Designing a minibinder against a Bacteroidota cyclic nucleotide-binding domain

The surface we are covering combines an exposed strand edge with a neighbouring patch of helices. It belongs to a cyclic nucleotide-binding domain-containing protein from Bacteroidota, and our 76-residue binder starts with its first strand along that edge and its first helix over the patch.

The target sequence is MSAFDVFSSLSLFRQVTHEDLLSLIPRITLDFCTYAPGERIMDEESEPLGLVYLLEGRVLGRHGDSRLYFGPGDLLTFAGLYGRDKRAYIGLEAIEKTRVLVVDAKSLLFLMQQHSAIMATYLGWLSDAADPVRCLHTLSERQHHVDDRP

The starting binder is PSEMTRFEFLEDGIKITITKEGNEITIILYYSGKLIVFVNGELVFIGHISRKEAIEIVLRLLDYMFNKDEEEEEER

Backbone model:
Amino acid sequence: MSAFDVFSSLSLFRQVTHEDLLSLIPRITLDFCTYAPGERIMDEESEPLGLVYLLEGRVLGRHGDSRLYFGPGDLLTFAGLYGRDKRAYIGLEAIEKTRVLVVDAKSLLFLMQQHSAIMATYLGWLSDAADPVRCLHTLSERQHHVDDRP
Amino acid sequence: PSEMTRFEFLEDGIKITITKEGNEITIILYYSGKLIVFVNGELVFIGHISRKEAIEIVLRLLDYMFNKDEEEEEER
Repeated sequence: MSAFDVFSSLSLFRQVTHEDLLSLIPRITLDFCTYAPGERIMDEESEPLGLVYLLEGRVLGRHGDSRLYFGPGDLLTFAGLYGRDKRAYIGLEAIEKTRVLVVDAKSLLFLMQQHSAIMATYLGWLSDAADPVRCLHTLSERQHHVDDRP
Repeated sequence: PSEMTRFEFLEDGIKITITKEGNEITIILYYSGKLIVFVNGELVFIGHISRKEAIEIVLRLLDYMFNKDEEEEEER
């Protein structure tokens, strides 16, 4: 059951039992996508793909002059899925061969409607992202690592 | 993307679409147990499987998709 061990380790599903996962997964859309090095995953200010988990590889995120780097286990997008203009402001590009899991916004909404722990987790992510102190700290951590390079 | 595998909820079953190198395989599993397979839009298989077999196929495909690099190295 390694796939369900992996699902259980994803932050969205950590509070969801194995049995509940078995009942929910075949009721949603899951996209497993592979990108070649240099391939664009998502354009700046385009409609977000959905909730995107990086499974393997490395990804460059950009918006204007800002650059963010992502590795395996990172959540690439989660905000902006249900906003007024539904715009993902960060663009994403594969730096190397990259595999991602995409859960589209409709499927994520369904999951939240079916299981309160999923909704609580997602609301927690949004609440943290809306806190200006937490947001500034997170950006500093990712940009600081990049900015230390020559 | 260079490859995509989509698992899609339908009213009466599950649709799995695999896209790679310009080829598309579509697997439709109805809750009735009917299984239909298309390759590049052409029907290549119709059959029936049990509910237990259907669940096992979906779980094994999900295992493969999450562990793809490890399985490719250990292929058999």

Every structure here, and every gain, loss or tie, is a computed estimate rather than a measurement. We compare each candidate with the parent sequence, meaning the best design so far. All replacements are in the binder.

1. We begin with F7W/E8S, which ranks far worse. In the parent sequence, binder F7 pairs its backbone with target L30 and rests against target F32, while E8 only grazes the target. The candidate cannot be placed reliably, so we have no new contacts to read. Tryptophan may be too bulky here, though both replacements remain suspects.

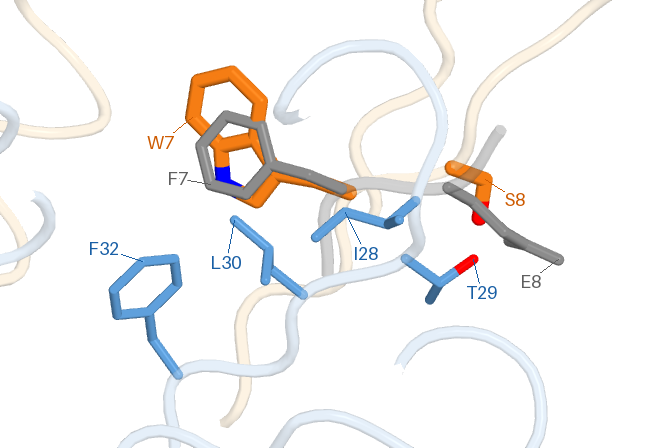
F7W/E8S beside target I28, T29, L30 and F32, with old side chains in gray, new ones in orange and target residues in blue, as in all close-ups. Dashes in these pictures mark polar contacts in a single prediction; a bond that most other predictions lack is treated as absent in the text.

2. With L59Q/K68E, predicted affinity is about unchanged, and we keep the parent sequence. In the first helix, glutamine gives up the leucine's hydrophobic contact with target F4. In the second, E68 still lies against target R99 but brings a negative charge near target E56. Neither apparent drawback shows in the outcome.

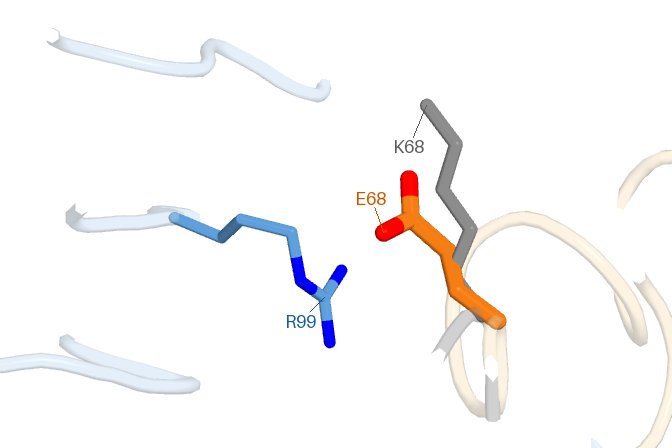
K68E with target R99.

3. F9N/D69E ranks better and becomes the parent sequence. On the first strand, F9 touched target R27 and I28, and the smaller, polar asparagine keeps only R27. In the second helix, E69 still touches target E56, without the close approach of like charges seen with aspartate. That relief might help, but it does not persist in later models.

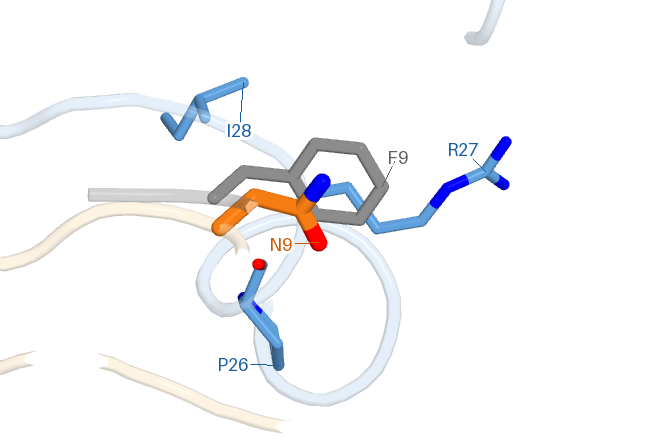
F9N with target P26, R27 and I28.

4. Next, S2T/L62Y ties with the parent sequence and is set aside. Threonine preserves the serine's hydrogen bonds to target T34 and adds contact with target A36. In the first helix, position 62 trades target F32 for I25 and L30, while binder I14 loses target P26. These gains and losses may cancel.

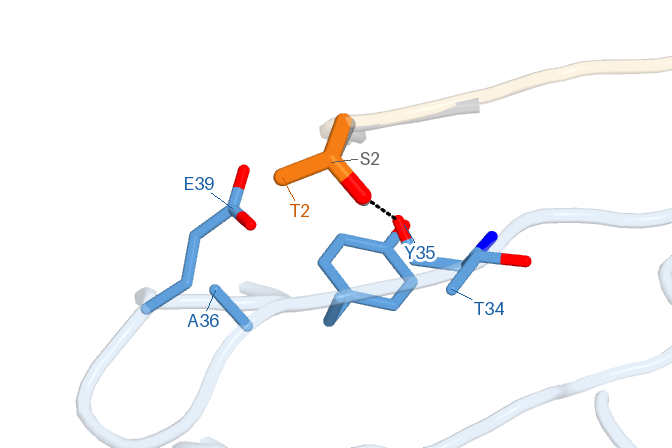
S2T with target T34, Y35, A36 and E39.

5. Predicted affinity rises with M4L/E71Y, and we carry both forward. On the first strand, methionine lay against target C33, whereas leucine lies against target D31. Position 71, in the second helix, makes no lasting contact before or after. The contacts offer no clear explanation for this gain.

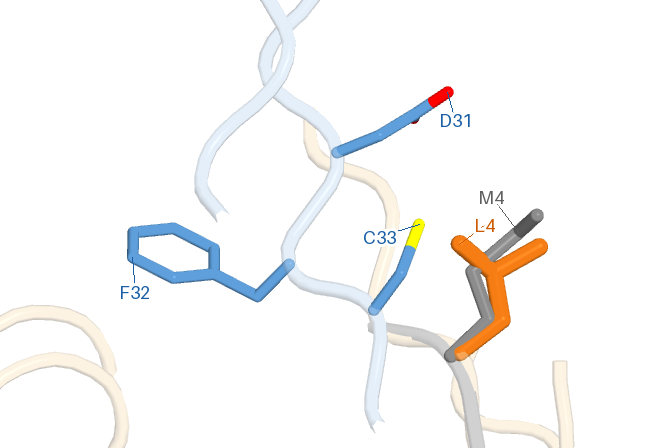
M4L with target D31, F32 and C33.

6. F7Y/E72S is far inferior by the score, so we discard it. Tyrosine retains the backbone bond to target L30 but loses the contact with target F32, perhaps because its hydroxyl suits that hydrophobic spot poorly. Binder E3, E8 and N9 lose contacts along the strand too. However, serine also removes the salt bridge between binder E72 and target K97, so either replacement could be responsible.

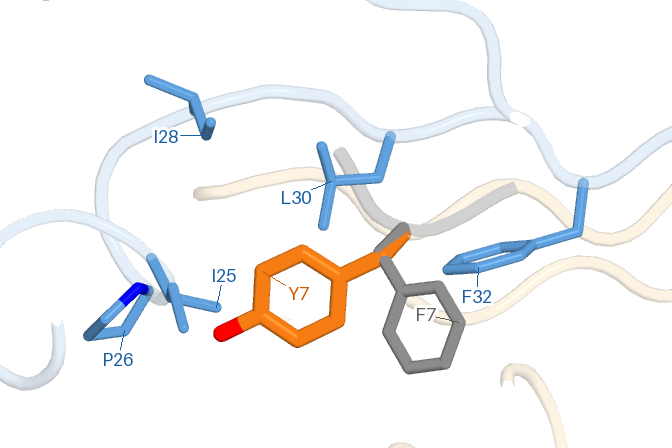
F7Y with target I25, P26, I28, L30 and F32.

7. For T5M/N9V, predicted affinity falls steeply, and the parent sequence stays. Methionine keeps the threonine's backbone pairing with target F32. Valine still touches target R27, but the hydrogen bond that N9 makes to the backbone of target P26 in the current parent is gone, and binder E8 loses target T29. The missing amide may matter, as may threonine's preference for strands.

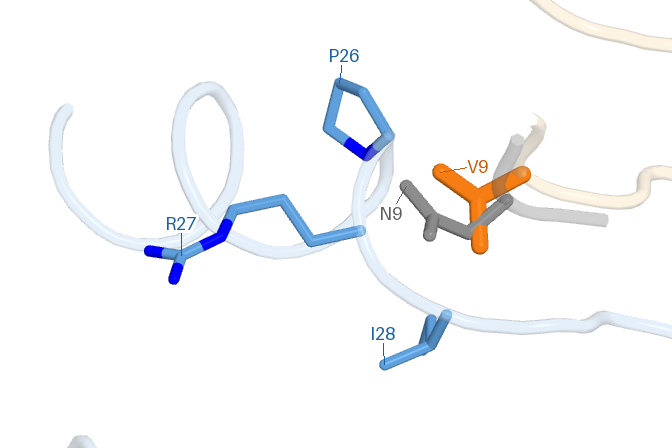
N9V with target P26, R27 and I28.

8. S2M/E69K ranks about level and is not adopted. Methionine keeps the backbone pairing with target T34, exchanging the serine's other hydrogen bond for packing on target T34, Y35 and A36. E69, now modelled with a salt bridge to target R99 and a like-charge approach to target E56, gives way to a lysine that touches E56 and makes a backbone hydrogen bond with it. Reversing the charge plausibly removes an attraction along with a repulsion.

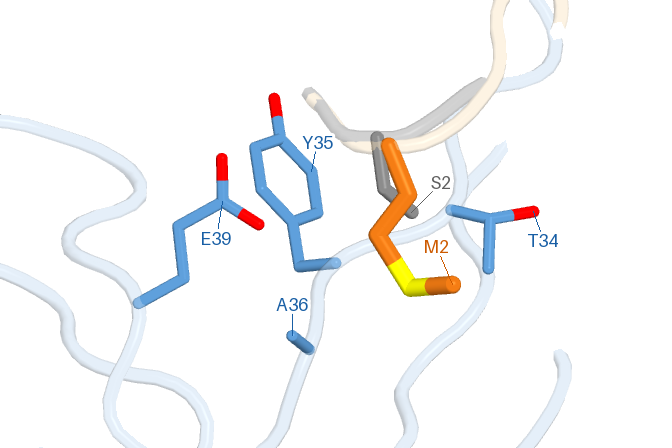
S2M with target T34, Y35, A36 and E39.

9. M65A/K68P is superior by the score and gives us a new parent sequence. Alanine, late in the first helix, still touches target F32, though the backbone hydrogen bond to target R99 disappears. Proline keeps the lysine's contact with R99. Binder E69 gains a salt bridge to target K97, while binder E8, L59 and N67 lose contacts. Perhaps a smaller side chain and a stiffer backbone seat this corner better, but we cannot separate their effects.

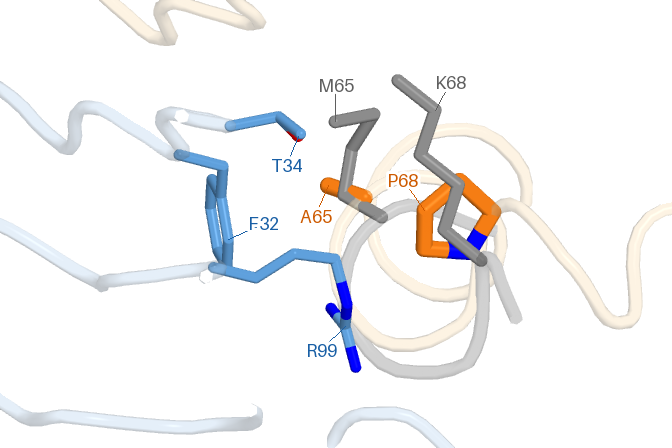
M65A/K68P with target F32, T34 and R99.

10. L59D/E73S leaves predicted affinity roughly where it was, so we keep neither. Aspartate touches target F4 as leucine did, and position 73 has no stable contact in either form. Recalling the glutamine in candidate 2, we can infer that position 59 need not be hydrophobic.

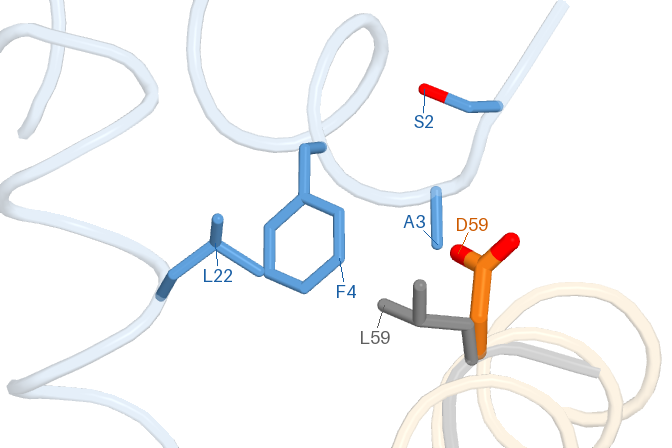
L59D with target S2, A3, F4 and L22.

11. The score barely separates E8D/D63E from the parent sequence, which stands. Where E8 only brushed the target, aspartate forms a hydrogen bond to target T29. In the first helix, E63 keeps the bond to the backbone of target A3 and adds packing on target S2 and A3, while binder F66 trades target A3 for L10. An extra hydrogen bond need not pay, since polar groups must give up water to form it.

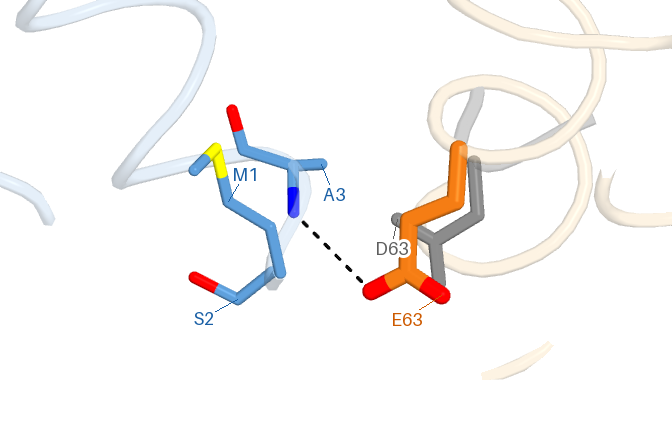
D63E with target M1, S2 and A3.

12. E8A/A65V ranks worse and is dropped. Position 8 still only skims target I28 and T29, and valine touches target F32 as alanine did, but binder E69 loses its salt bridge to target K97. Valine branches close to the backbone and suits helices less well than alanine, which may disturb this corner.

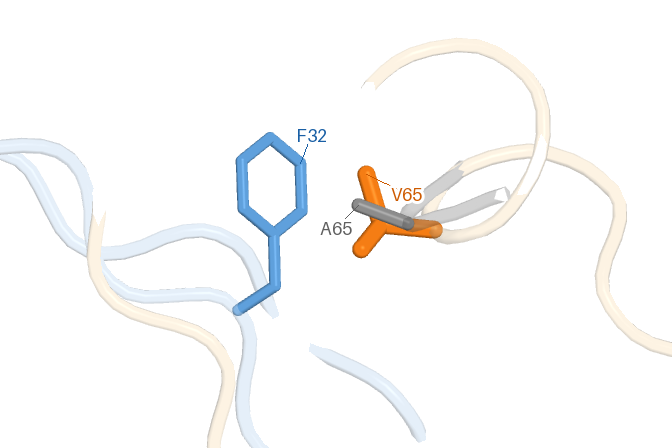
A65V with target F32.

13. E3R/L62F brings a large fall in predicted affinity, and we reject it. Arginine keeps the glutamate's backbone bond and packing with target T34. L62 touches target I25 and F32 in this parent, whereas phenylalanine reaches target A3, F4, F7, L30 and F32; binder P68 meanwhile loses target R99. The ring may shift the helix, or the charge reversal may be costly. Broader contact does not guarantee a better design.

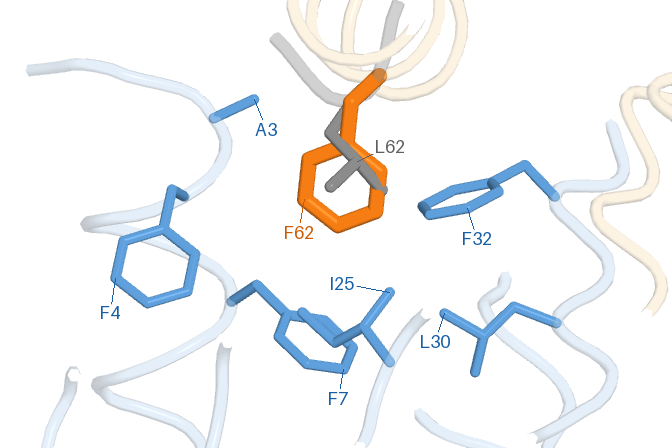
L62F with target A3, F4, F7, I25, L30 and F32.

14. By the score, P1Y/F7M is inferior, and the parent sequence remains. At the binder's tip, tyrosine keeps the proline's contacts with target C33 and Y35 and adds a backbone hydrogen bond with target E39; binder E8 also regains target T29. Methionine holds the backbone bond to target L30 but, like Y7 earlier, loses target F32. That recurring loss suggests the phenylalanine ring matters.

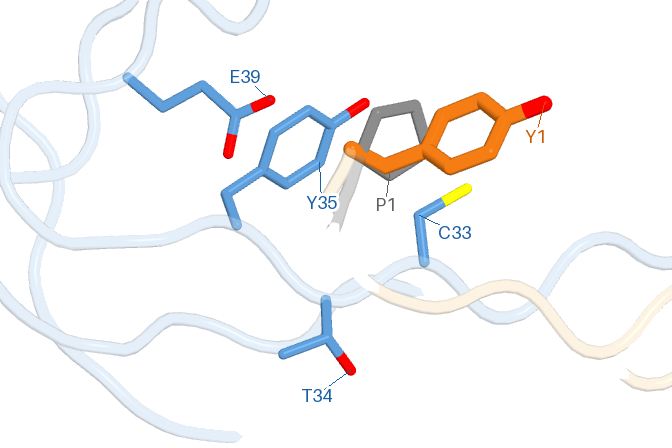
P1Y with target C33, T34, Y35 and E39.

15. G47A/L62Y ranks better, and we adopt it. Position 47, in the fifth strand, has no persistent target contact either way, so any benefit there is probably indirect. Tyrosine keeps the leucine's contact with target I25 and exchanges target F32 for F4 and F7, an aromatic setting that should suit its ring. Yet L62Y was part of a tie in candidate 4, with another partner and parent, so we cannot credit it alone.

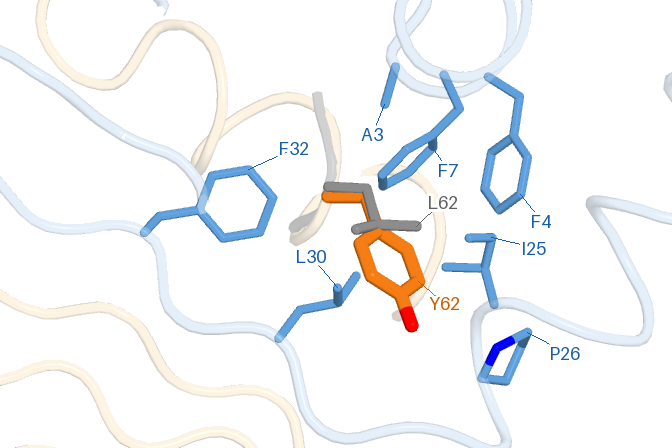
L62Y with target A3, F4, F7, I25, P26, L30 and F32.

16. D63L/N67F makes no appreciable difference to predicted affinity and is not retained. Leucine swaps the hydrogen bond to target A3 for packing on target S2 and A3. Loop residue N67 scarcely reached target R99, while phenylalanine lies against target M1 and V6. Binder A65 and F66 gain contacts, but binder Y62 loses target F4 and F66 loses target A3, so the changes may offset each other.

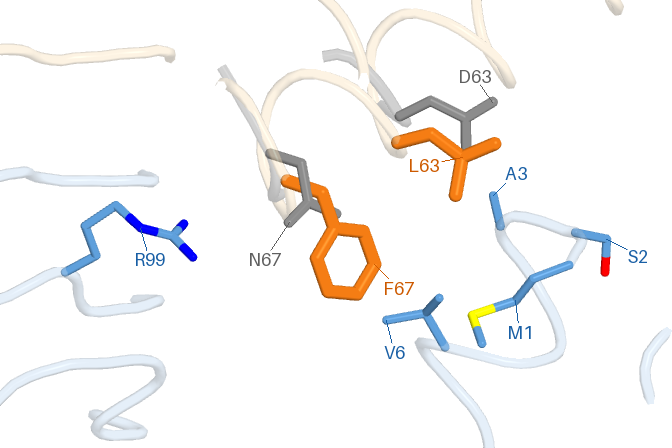
D63L/N67F with target M1, S2, A3, V6 and R99.

Our best design is therefore candidate 15, carrying M4L/F9N/G47A/L62Y/M65A/K68P/D69E/E71Y. It ranks far better than the start, and its interface is predicted with confidence.

Its sequence is PSELTRFENLEDGIKITITKEGNEITIILYYSGKLIVFVNGELVFIAHISRKEAIEIVLRLYDYAFNPEEYEEEER

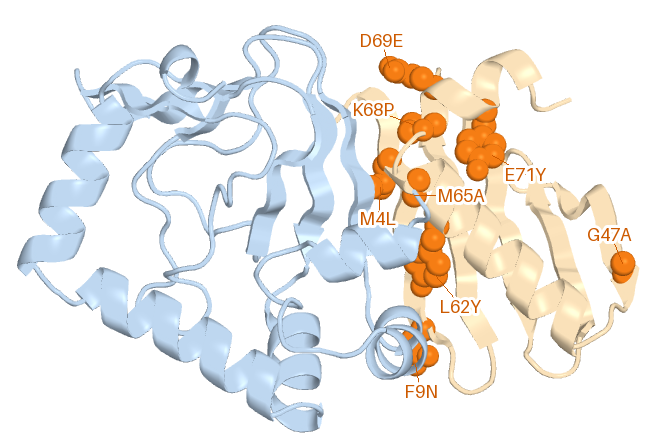
The final complex, with the target pale blue, the binder pale orange and side chains that differ from the start as orange spheres.

So what does this target want? The predictions favor a binder strand that pairs through positions 2, 3, 5 and 7 with target T34, F32 and L30, with binder R6 forming a salt bridge to target D31. They favor phenylalanine at binder position 7, against target F32, along with leucine at 4 and asparagine at 9. Over the hydrophobic patch, they favor aromatic rings at binder positions 62 and 66: tyrosine against target F4, F7 and I25, and the unvaried phenylalanine against target A3, V6, F7, F32 and L55. Nearby, the preferred binder has a small alanine at 65, proline at 68 and glutamate at 69, within reach of target K97. Binder positions 2, 59 and 63 look tolerant.

The predictions argue against replacing binder F7 with tryptophan, tyrosine or methionine, and against the pairs T5M/N9V, E8A/A65V and E3R/L62F. Because replacements always come in pairs here, these preferences are inferences about combinations more than rules for single residues.